Nanobody mutations against a Desulfovibrio ferrophilus HTH-domain protein

The target was a putative transcription regulator containing an HTH domain, from Desulfovibrio ferrophilus: MEKIIVNLCESLHLQKPNRQARLKAWMVTYGLESRELARAAGVSPQMMSMIISGRRAPRERIERLVQAGVPRELLPDPREGKRSSSSSIA

The starting nanobody, numbered sequentially along the chain: QVKLQQSGGGLVQPGGSLRLSCAASESIFIMNTRGWYRQAPGNQRELVATIQVSGKAKYADSVKGRFTISRDNAKNTVYLQMNNLEPGDTAVYYCNLKEFLESGGTEDYWGQGTQVTVSS

In silico complex, binder last:
Amino acid sequence: MEKIIVNLCESLHLQKPNRQARLKAWMVTYGLESRELARAAGVSPQMMSMIISGRRAPRERIERLVQAGVPRELLPDPREGKRSSSSSIA
Amino acid sequence: QVKLQQSGGGLVQPGGSLRLSCAASESIFIMNTRGWYRQAPGNQRELVATIQVSGKAKYADSVKGRFTISRDNAKNTVYLQMNNLEPGDTAVYYCNLKEFLESGGTEDYWGQGTQVTVSS
């Protein structure tokens, strides 16, 4: 069974739900929408959408979401890819 | 105004067990964190355990393996099961609820405190 499951996953290229998909599944489990997370993080809906997709990972807001009960592994890692326009020039 | 009502403390012999309960007076924003703290005479209030809406829990090192925090979201109640109690567990136990406000801040609510005494 394990070998069959692994082989099927590899051949379909659909195996692991990405982080965003796992976060959305977790939200459904607890009846949460983007607006509830935005409230918990103290951010606008637009910023929350960027956090959910991983386009932004503001450390302070991520920590607030973790404190509010969002599993850290489902949130973007603020340490991956420091996003600063000045950094890209240097 | 949210009020936290505690119950379940008392006197117990070493090795004994107690279960603490803490009910909130009303429903609040579902993304809240519940916790238990304790304070022995002459000491600062210290964290014992916390539990998030998902059921994920964290424990102070001194109680790991002996205490279990749980929550019932439908009843707005958090529990602390305390097993294999030691005299060093003697303290006033306070439940906590951390609410995340629409303003972006947080508010902590505290129960009235419950005495737990472990002595032979």

All structures and binding outcomes here were computed, and none was measured.

1. Versus the starting sequence, aspartate in place of Ile28 was predicted to bind far better. The original nanobody could not be docked convincingly, whereas this variant could. Yet Asp28, in CDR1, only grazed the target's Glu36, so its contacts did not explain the gain. This variant became the parent sequence.

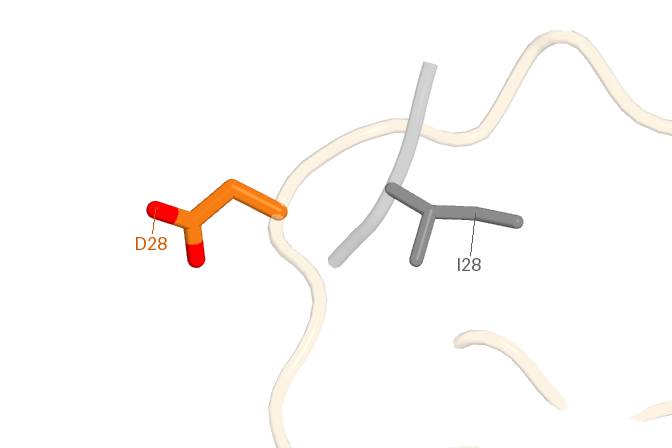
Aspartate (orange) in place of Ile28 (gray), with the old binder overlaid on the new pose and no target residue (blue in close-ups) near enough to draw. Each close-up shows one of several predicted models, with close polar atoms joined by dashes; the text goes by what most predictions agree on, which may be fewer bonds.

2. Relative to the parent sequence, isoleucine in place of Val53 seemed to disfavor complex formation in the model. This CDR2 residue kept touching target Leu32 but traded Trp26 for Tyr30. CDR3 gained contacts with target Arg64, while CDR1 lost its packing and backbone hydrogen bonds to target Glu36. The extra carbon may have shifted the binder, and valine stayed.

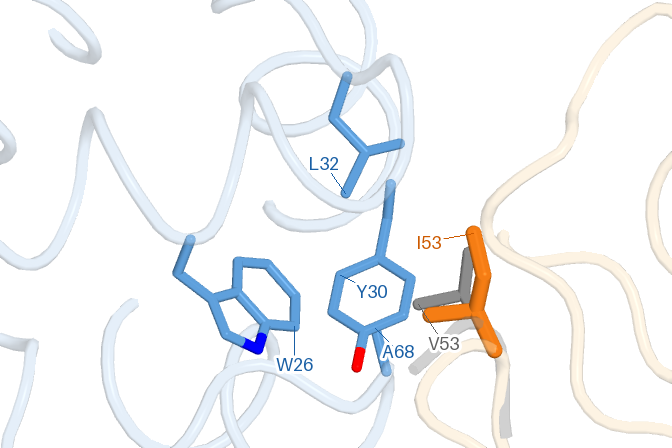
Isoleucine in place of Val53, beside target Trp26, Tyr30 and Leu32.

3. With threonine in place of Ser54, the binder was predicted to bind more weakly. Both residues lay against the target's Trp26 and Tyr30, but neighboring Val53 lost touch with Trp26. The added methyl probably crowded CDR2 against these rings, and serine was kept.

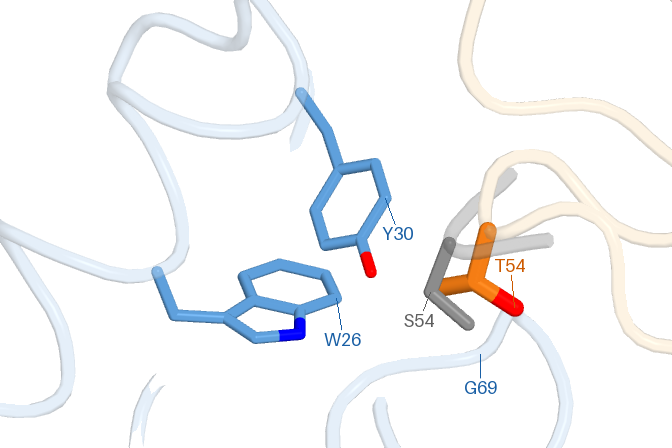
Threonine in place of Ser54, near target Trp26 and Tyr30.

4. Versus the parent sequence, glutamate in place of Ser103 plus tyrosine in place of Gly104 was predicted to bind worse. Tyrosine leaned on target Arg64, which glycine had only brushed, but position 103 lost its backbone hydrogen bond to that arginine. Either CDR3 mutation could have been responsible, and neither was kept.

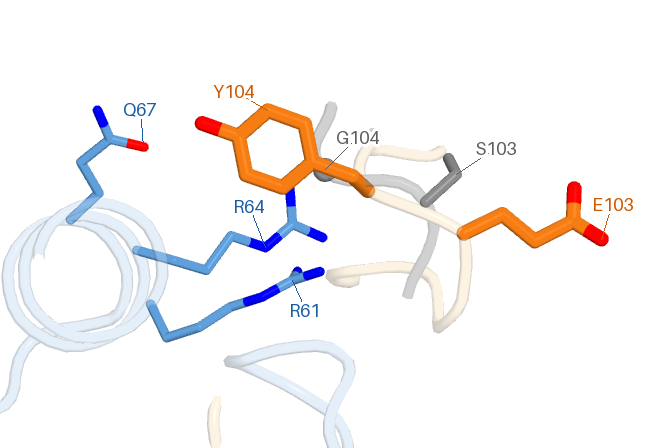
Glutamate in place of Ser103 and tyrosine in place of Gly104, with target Arg61, Arg64 and Gln67.

5. Relative to the parent sequence, valine in place of Phe29 together with arginine in place of Ser54 seemed to strongly disfavor the modelled complex. Phe29 had rested on target Glu36 and Arg39, and Ser54 on target Trp26 and Tyr30. The variant had no reliable placement and was dropped. Losing a ring or adding a long, charged side chain could each have contributed.

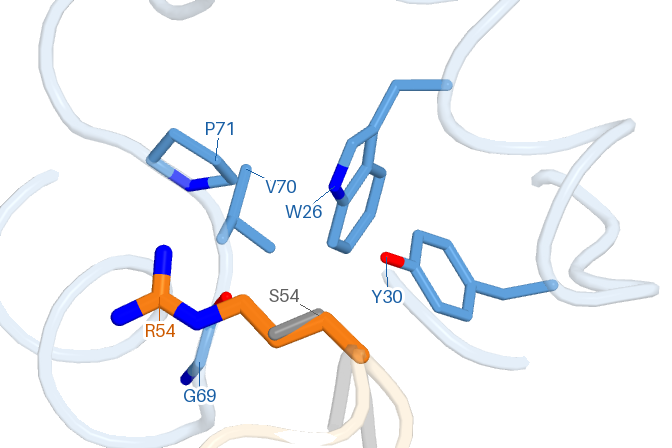
Arginine in place of Ser54, with target Trp26, Tyr30 and Gly69.

6. With leucine in place of Val53, predicted binding was much weaker. Valine had fitted against target Trp26 and Leu32, but leucine gave no credible complex. Alongside the isoleucine result, this suggested a site with little room for a larger hydrophobic residue. The parent sequence stood.

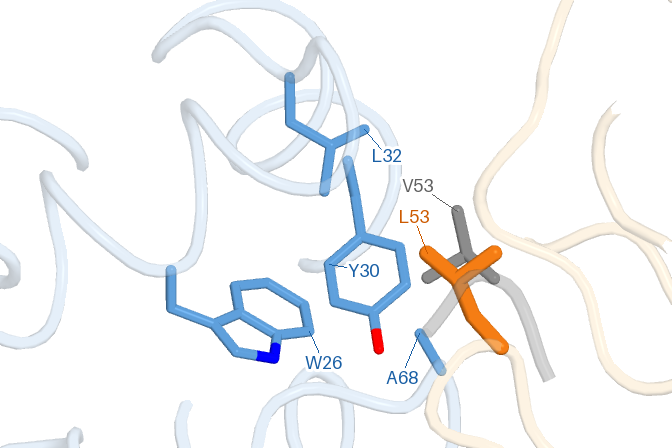
Leucine in place of Val53, with target Trp26, Tyr30 and Leu32.

7. Versus the parent sequence, leucine in place of Met31 plus glutamine in place of Glu102 was predicted to bind better. Leucine kept methionine's backbone hydrogen bond to target Glu36 and its packing against Leu32, Glu36, Leu37, Ala68 and Val70, losing only Ala40. A less flexible side chain may have suited this largely hydrophobic patch. Position 102 exchanged target Arg39 and a backbone hydrogen bond to Arg64 for contact with Gly42. This variant could not separate the two effects, and both mutations were carried forward.

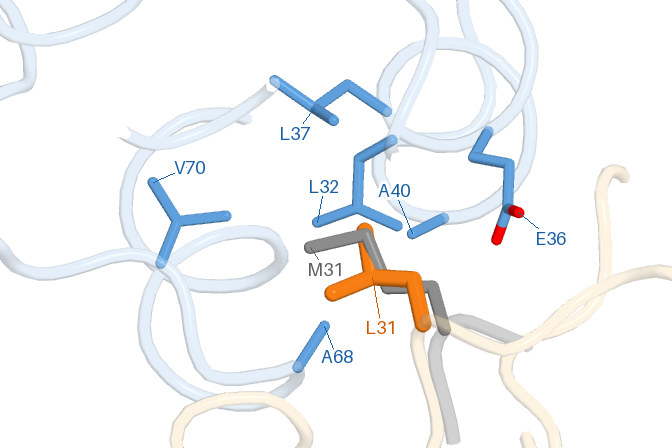
Leucine in place of Met31, among target Leu32, Glu36, Leu37, Ala68 and Val70.

8. Relative to the new parent sequence, proline in place of Leu31 seemed to strongly disfavor complex formation, and no trustworthy model emerged. Proline lacks a backbone NH and has less reach, so it plausibly cost both the hydrogen bond to target Glu36 and the hydrophobic packing. Leucine stayed.

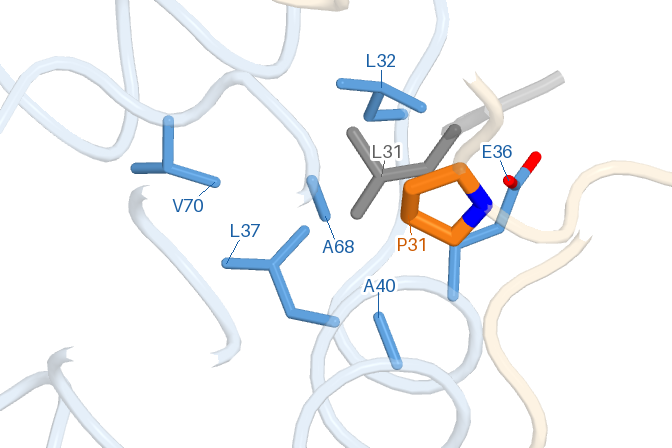
Proline in place of Leu31, overlaid on the earlier pose near target Leu32, Glu36 and Leu37.

9. With alanine in place of Gly105, the binder was predicted to bind about as strongly as before. Neither residue touched the target consistently, which probably explained the tolerance. The binder's Phe29 picked up target Arg35 without evident benefit, and glycine was retained.

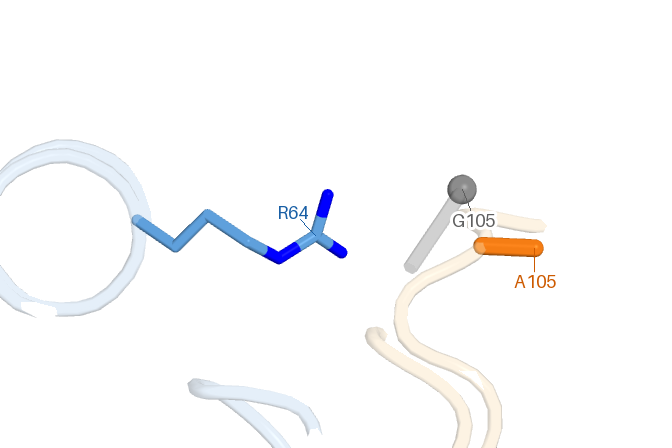
Alanine in place of Gly105, with target Arg64.

10. Versus the parent sequence, serine in place of Phe29 was predicted to bind far worse. The ring had covered target Glu36 and Arg39, whereas serine made no lasting contact and the binder adopted a different pose. Phenylalanine appeared to help anchor CDR1, and it was kept.

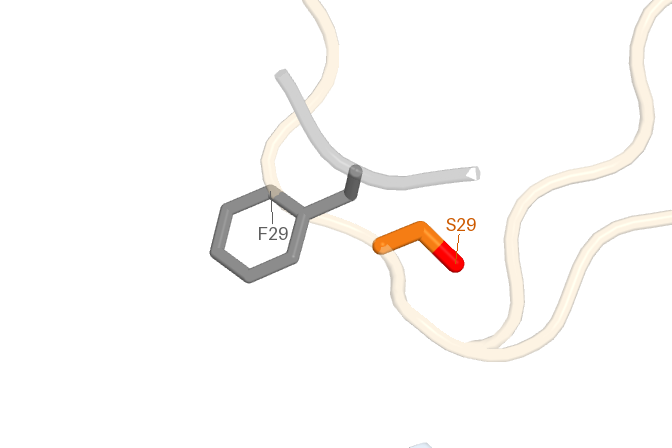
Serine in place of Phe29, with the old binder overlaid on the new pose and no target residue within drawing range.

11. Relative to the parent sequence, isoleucine in place of Gly104 seemed to heavily disfavor the computed complex. Glycine had only skimmed target Arg64, yet the variant could not be placed reliably and was discarded. Lost contact hardly explained this, so the loop may have needed glycine's small size or backbone freedom.

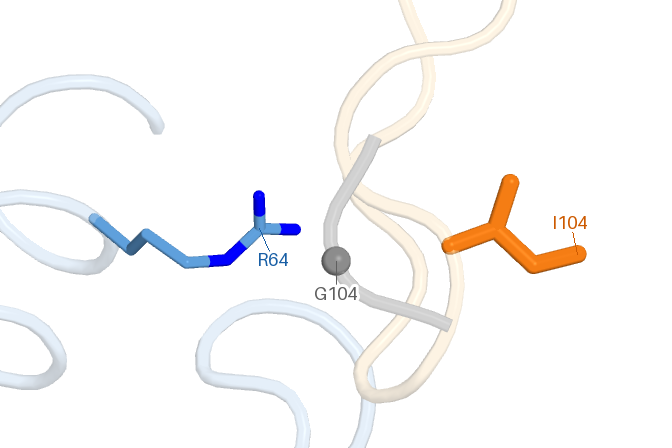
Isoleucine in place of Gly104, overlaid on the earlier pose beside target Arg64.

12. With valine in place of Phe29 and proline in place of Gly104, predicted binding was far weaker. Valine lost target Glu36 and scarcely reached Arg39, while proline had no persistent contact. Binder Leu31 lost target Val70, and binder Val53 moved from Leu32 to Tyr30. A new hydrogen bond between the backbones of binder Gln102 and target Arg39 evidently did not compensate. The blame could not be divided, and both mutations were dropped.

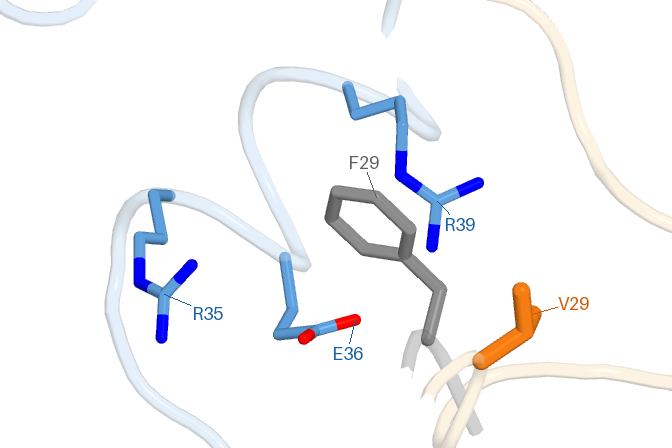
Valine in place of Phe29, with target Arg35, Glu36 and Arg39.

13. Versus the parent sequence, serine in place of Phe100 was predicted to bind worse. This CDR3 ring had spanned the target's helical residues Ala40, Gln67 and Ala68, but serine reached only Ala40. Binder Val53 again swapped target Leu32 for Tyr30. A small polar group probably left too much surface uncovered, so phenylalanine remained.

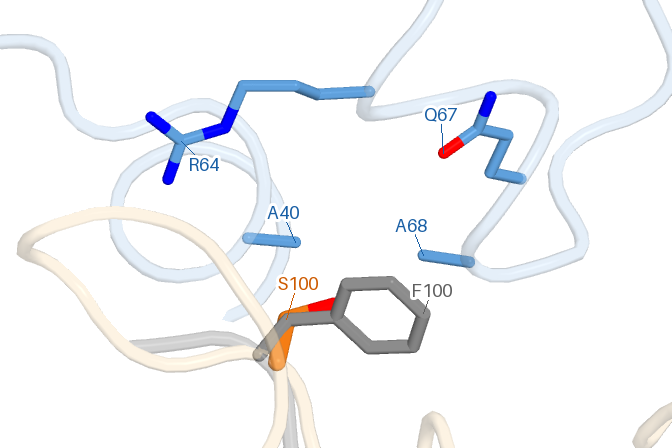
Serine in place of Phe100, with target Ala40, Gln67 and Ala68.

14. Relative to the parent sequence, glutamate in place of Phe29 seemed to strongly disfavor complex formation in the model. It formed a salt bridge with target Arg39 but lost contact with Glu36. Binder Ile30 and Leu31 also lost their backbone hydrogen bonds to Glu36, and Leu31 left target Val70. The ion pair apparently could not replace the ring, and repulsion from Glu36 may have added to the cost. The mutation was dropped.

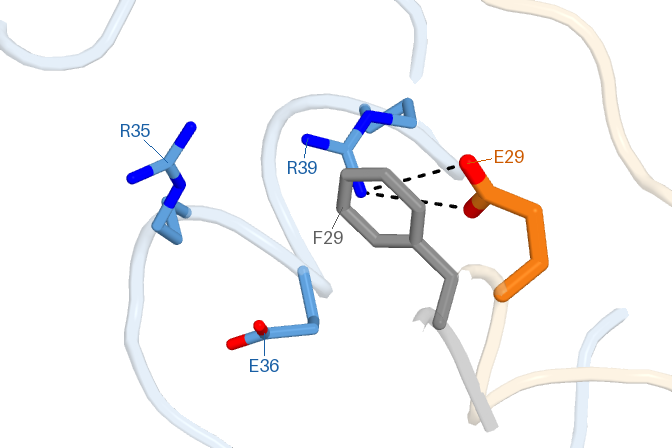
Glutamate in place of Phe29, near target Arg35, Glu36 and Arg39.

15. With arginine in place of Ile30, the binder was predicted to bind more strongly. The backbone hydrogen bond to target Glu36 survived, while packing moved from target Leu32 to Gly31 in the same loop. Binder Val53 traded target Leu32 for Tyr30, and binder Leu31 lost target Val70. No salt bridge appeared, and these shifts did not clearly explain the gain. This variant became the parent sequence.

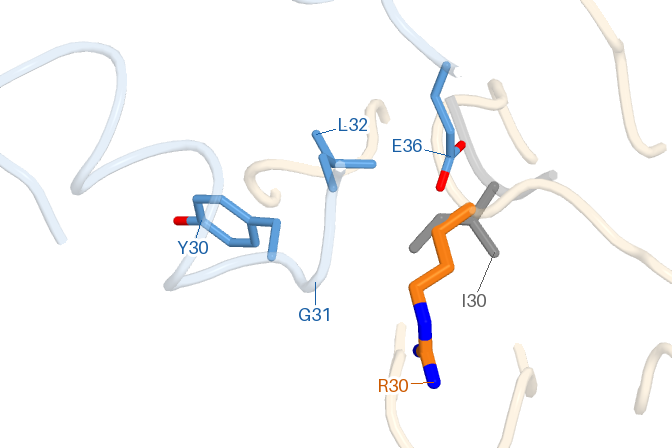
Arginine in place of Ile30, with target Tyr30, Gly31, Leu32 and Glu36.

16. Versus that parent sequence, valine in place of Asp28 was predicted to bind worse. Aspartate had grazed target Arg35, valine grazed Arg39 instead, and binder Val53 lost target Tyr30. Since isoleucine had also fared poorly, this peripheral position may prefer a polar or acidic residue to a branched hydrophobic one. Aspartate stayed.

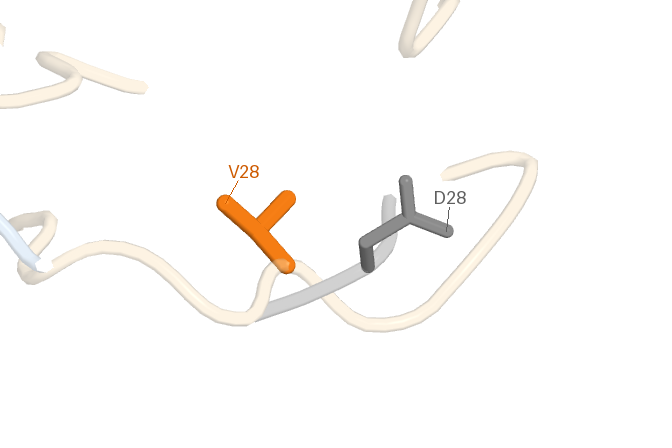
Valine in place of Asp28, with the old binder overlaid on the new pose and no target residue close enough to show.

17. Relative to the parent sequence, glutamate in place of Gln102 seemed to leave predicted complex formation essentially unaffected. In this background both residues touched target Arg39 and made a backbone hydrogen bond to Arg64, and only the Gly42 contact disappeared. This hinted that Leu31 had supplied the gain in variant 7, although the surrounding sequence had since changed. Glutamine was retained.

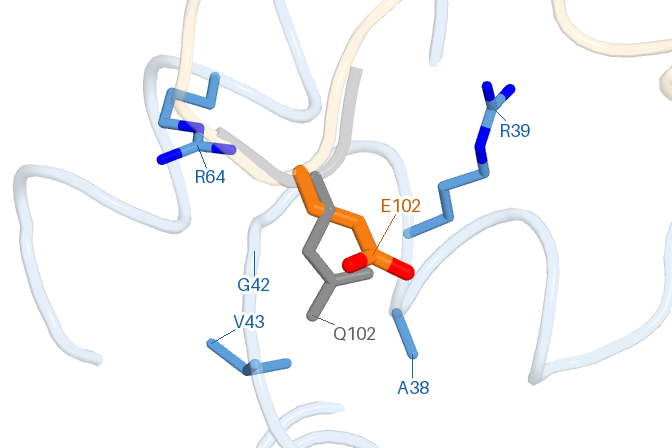
Glutamate in place of Gln102, with target Arg39, Gly42 and Arg64.

The best design was variant 15, carrying Asp28, Arg30, Leu31 and Gln102. It had a confidently modelled interface and was predicted to bind far better than the starting nanobody: QVKLQQSGGGLVQPGGSLRLSCAASESDFRLNTRGWYRQAPGNQRELVATIQVSGKAKYADSVKGRFTISRDNAKNTVYLQMNNLEPGDTAVYYCNLKEFLQSGGTEDYWGQGTQVTVSS

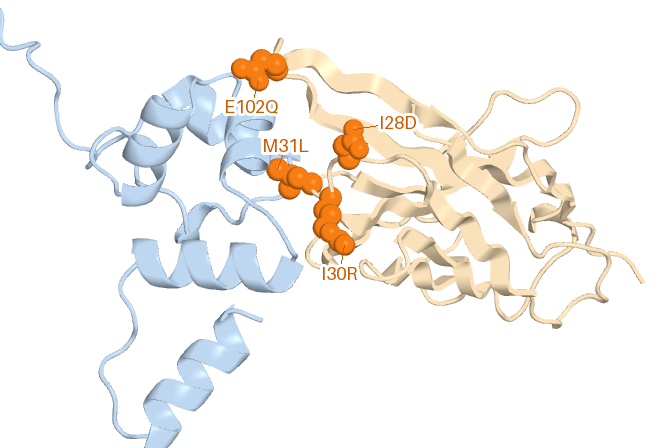
The final complex, with the target pale blue, the binder pale orange and the mutated side chains as orange spheres.

For this target, the predictions favored a CDR1 whose backbone at positions 30 and 31 hydrogen-bonded to target Glu36. They also favored a large ring at 29 over target Glu36 and Arg39, and leucine at 31 against target Leu32, Leu37 and Ala68. Aspartate at 28 and arginine at 30 beat the hydrophobic residues tried there, for less certain reasons.

In CDR2, the models preferred compact Val53 and Ser54 against the target's Trp26 and Tyr30 patch. In CDR3, they preferred phenylalanine at 100 over target Ala40, Gln67 and Ala68, and glycine at 104, while accepting glutamine or glutamate at 102 and alanine at 105. The final model also had a salt bridge from binder Glu99 to target Arg39, a backbone hydrogen bond from binder Leu101 to target Arg64, and binder Gln52 against target Gly69, though those positions were never varied.

The predictions argued against small or acidic residues at 29, proline at 31, serine at 100 and added bulk at 53, 54 or 104. New contacts, even a salt bridge, did not pay off in variants that lost the CDR1 hydrogen bonds to target Glu36.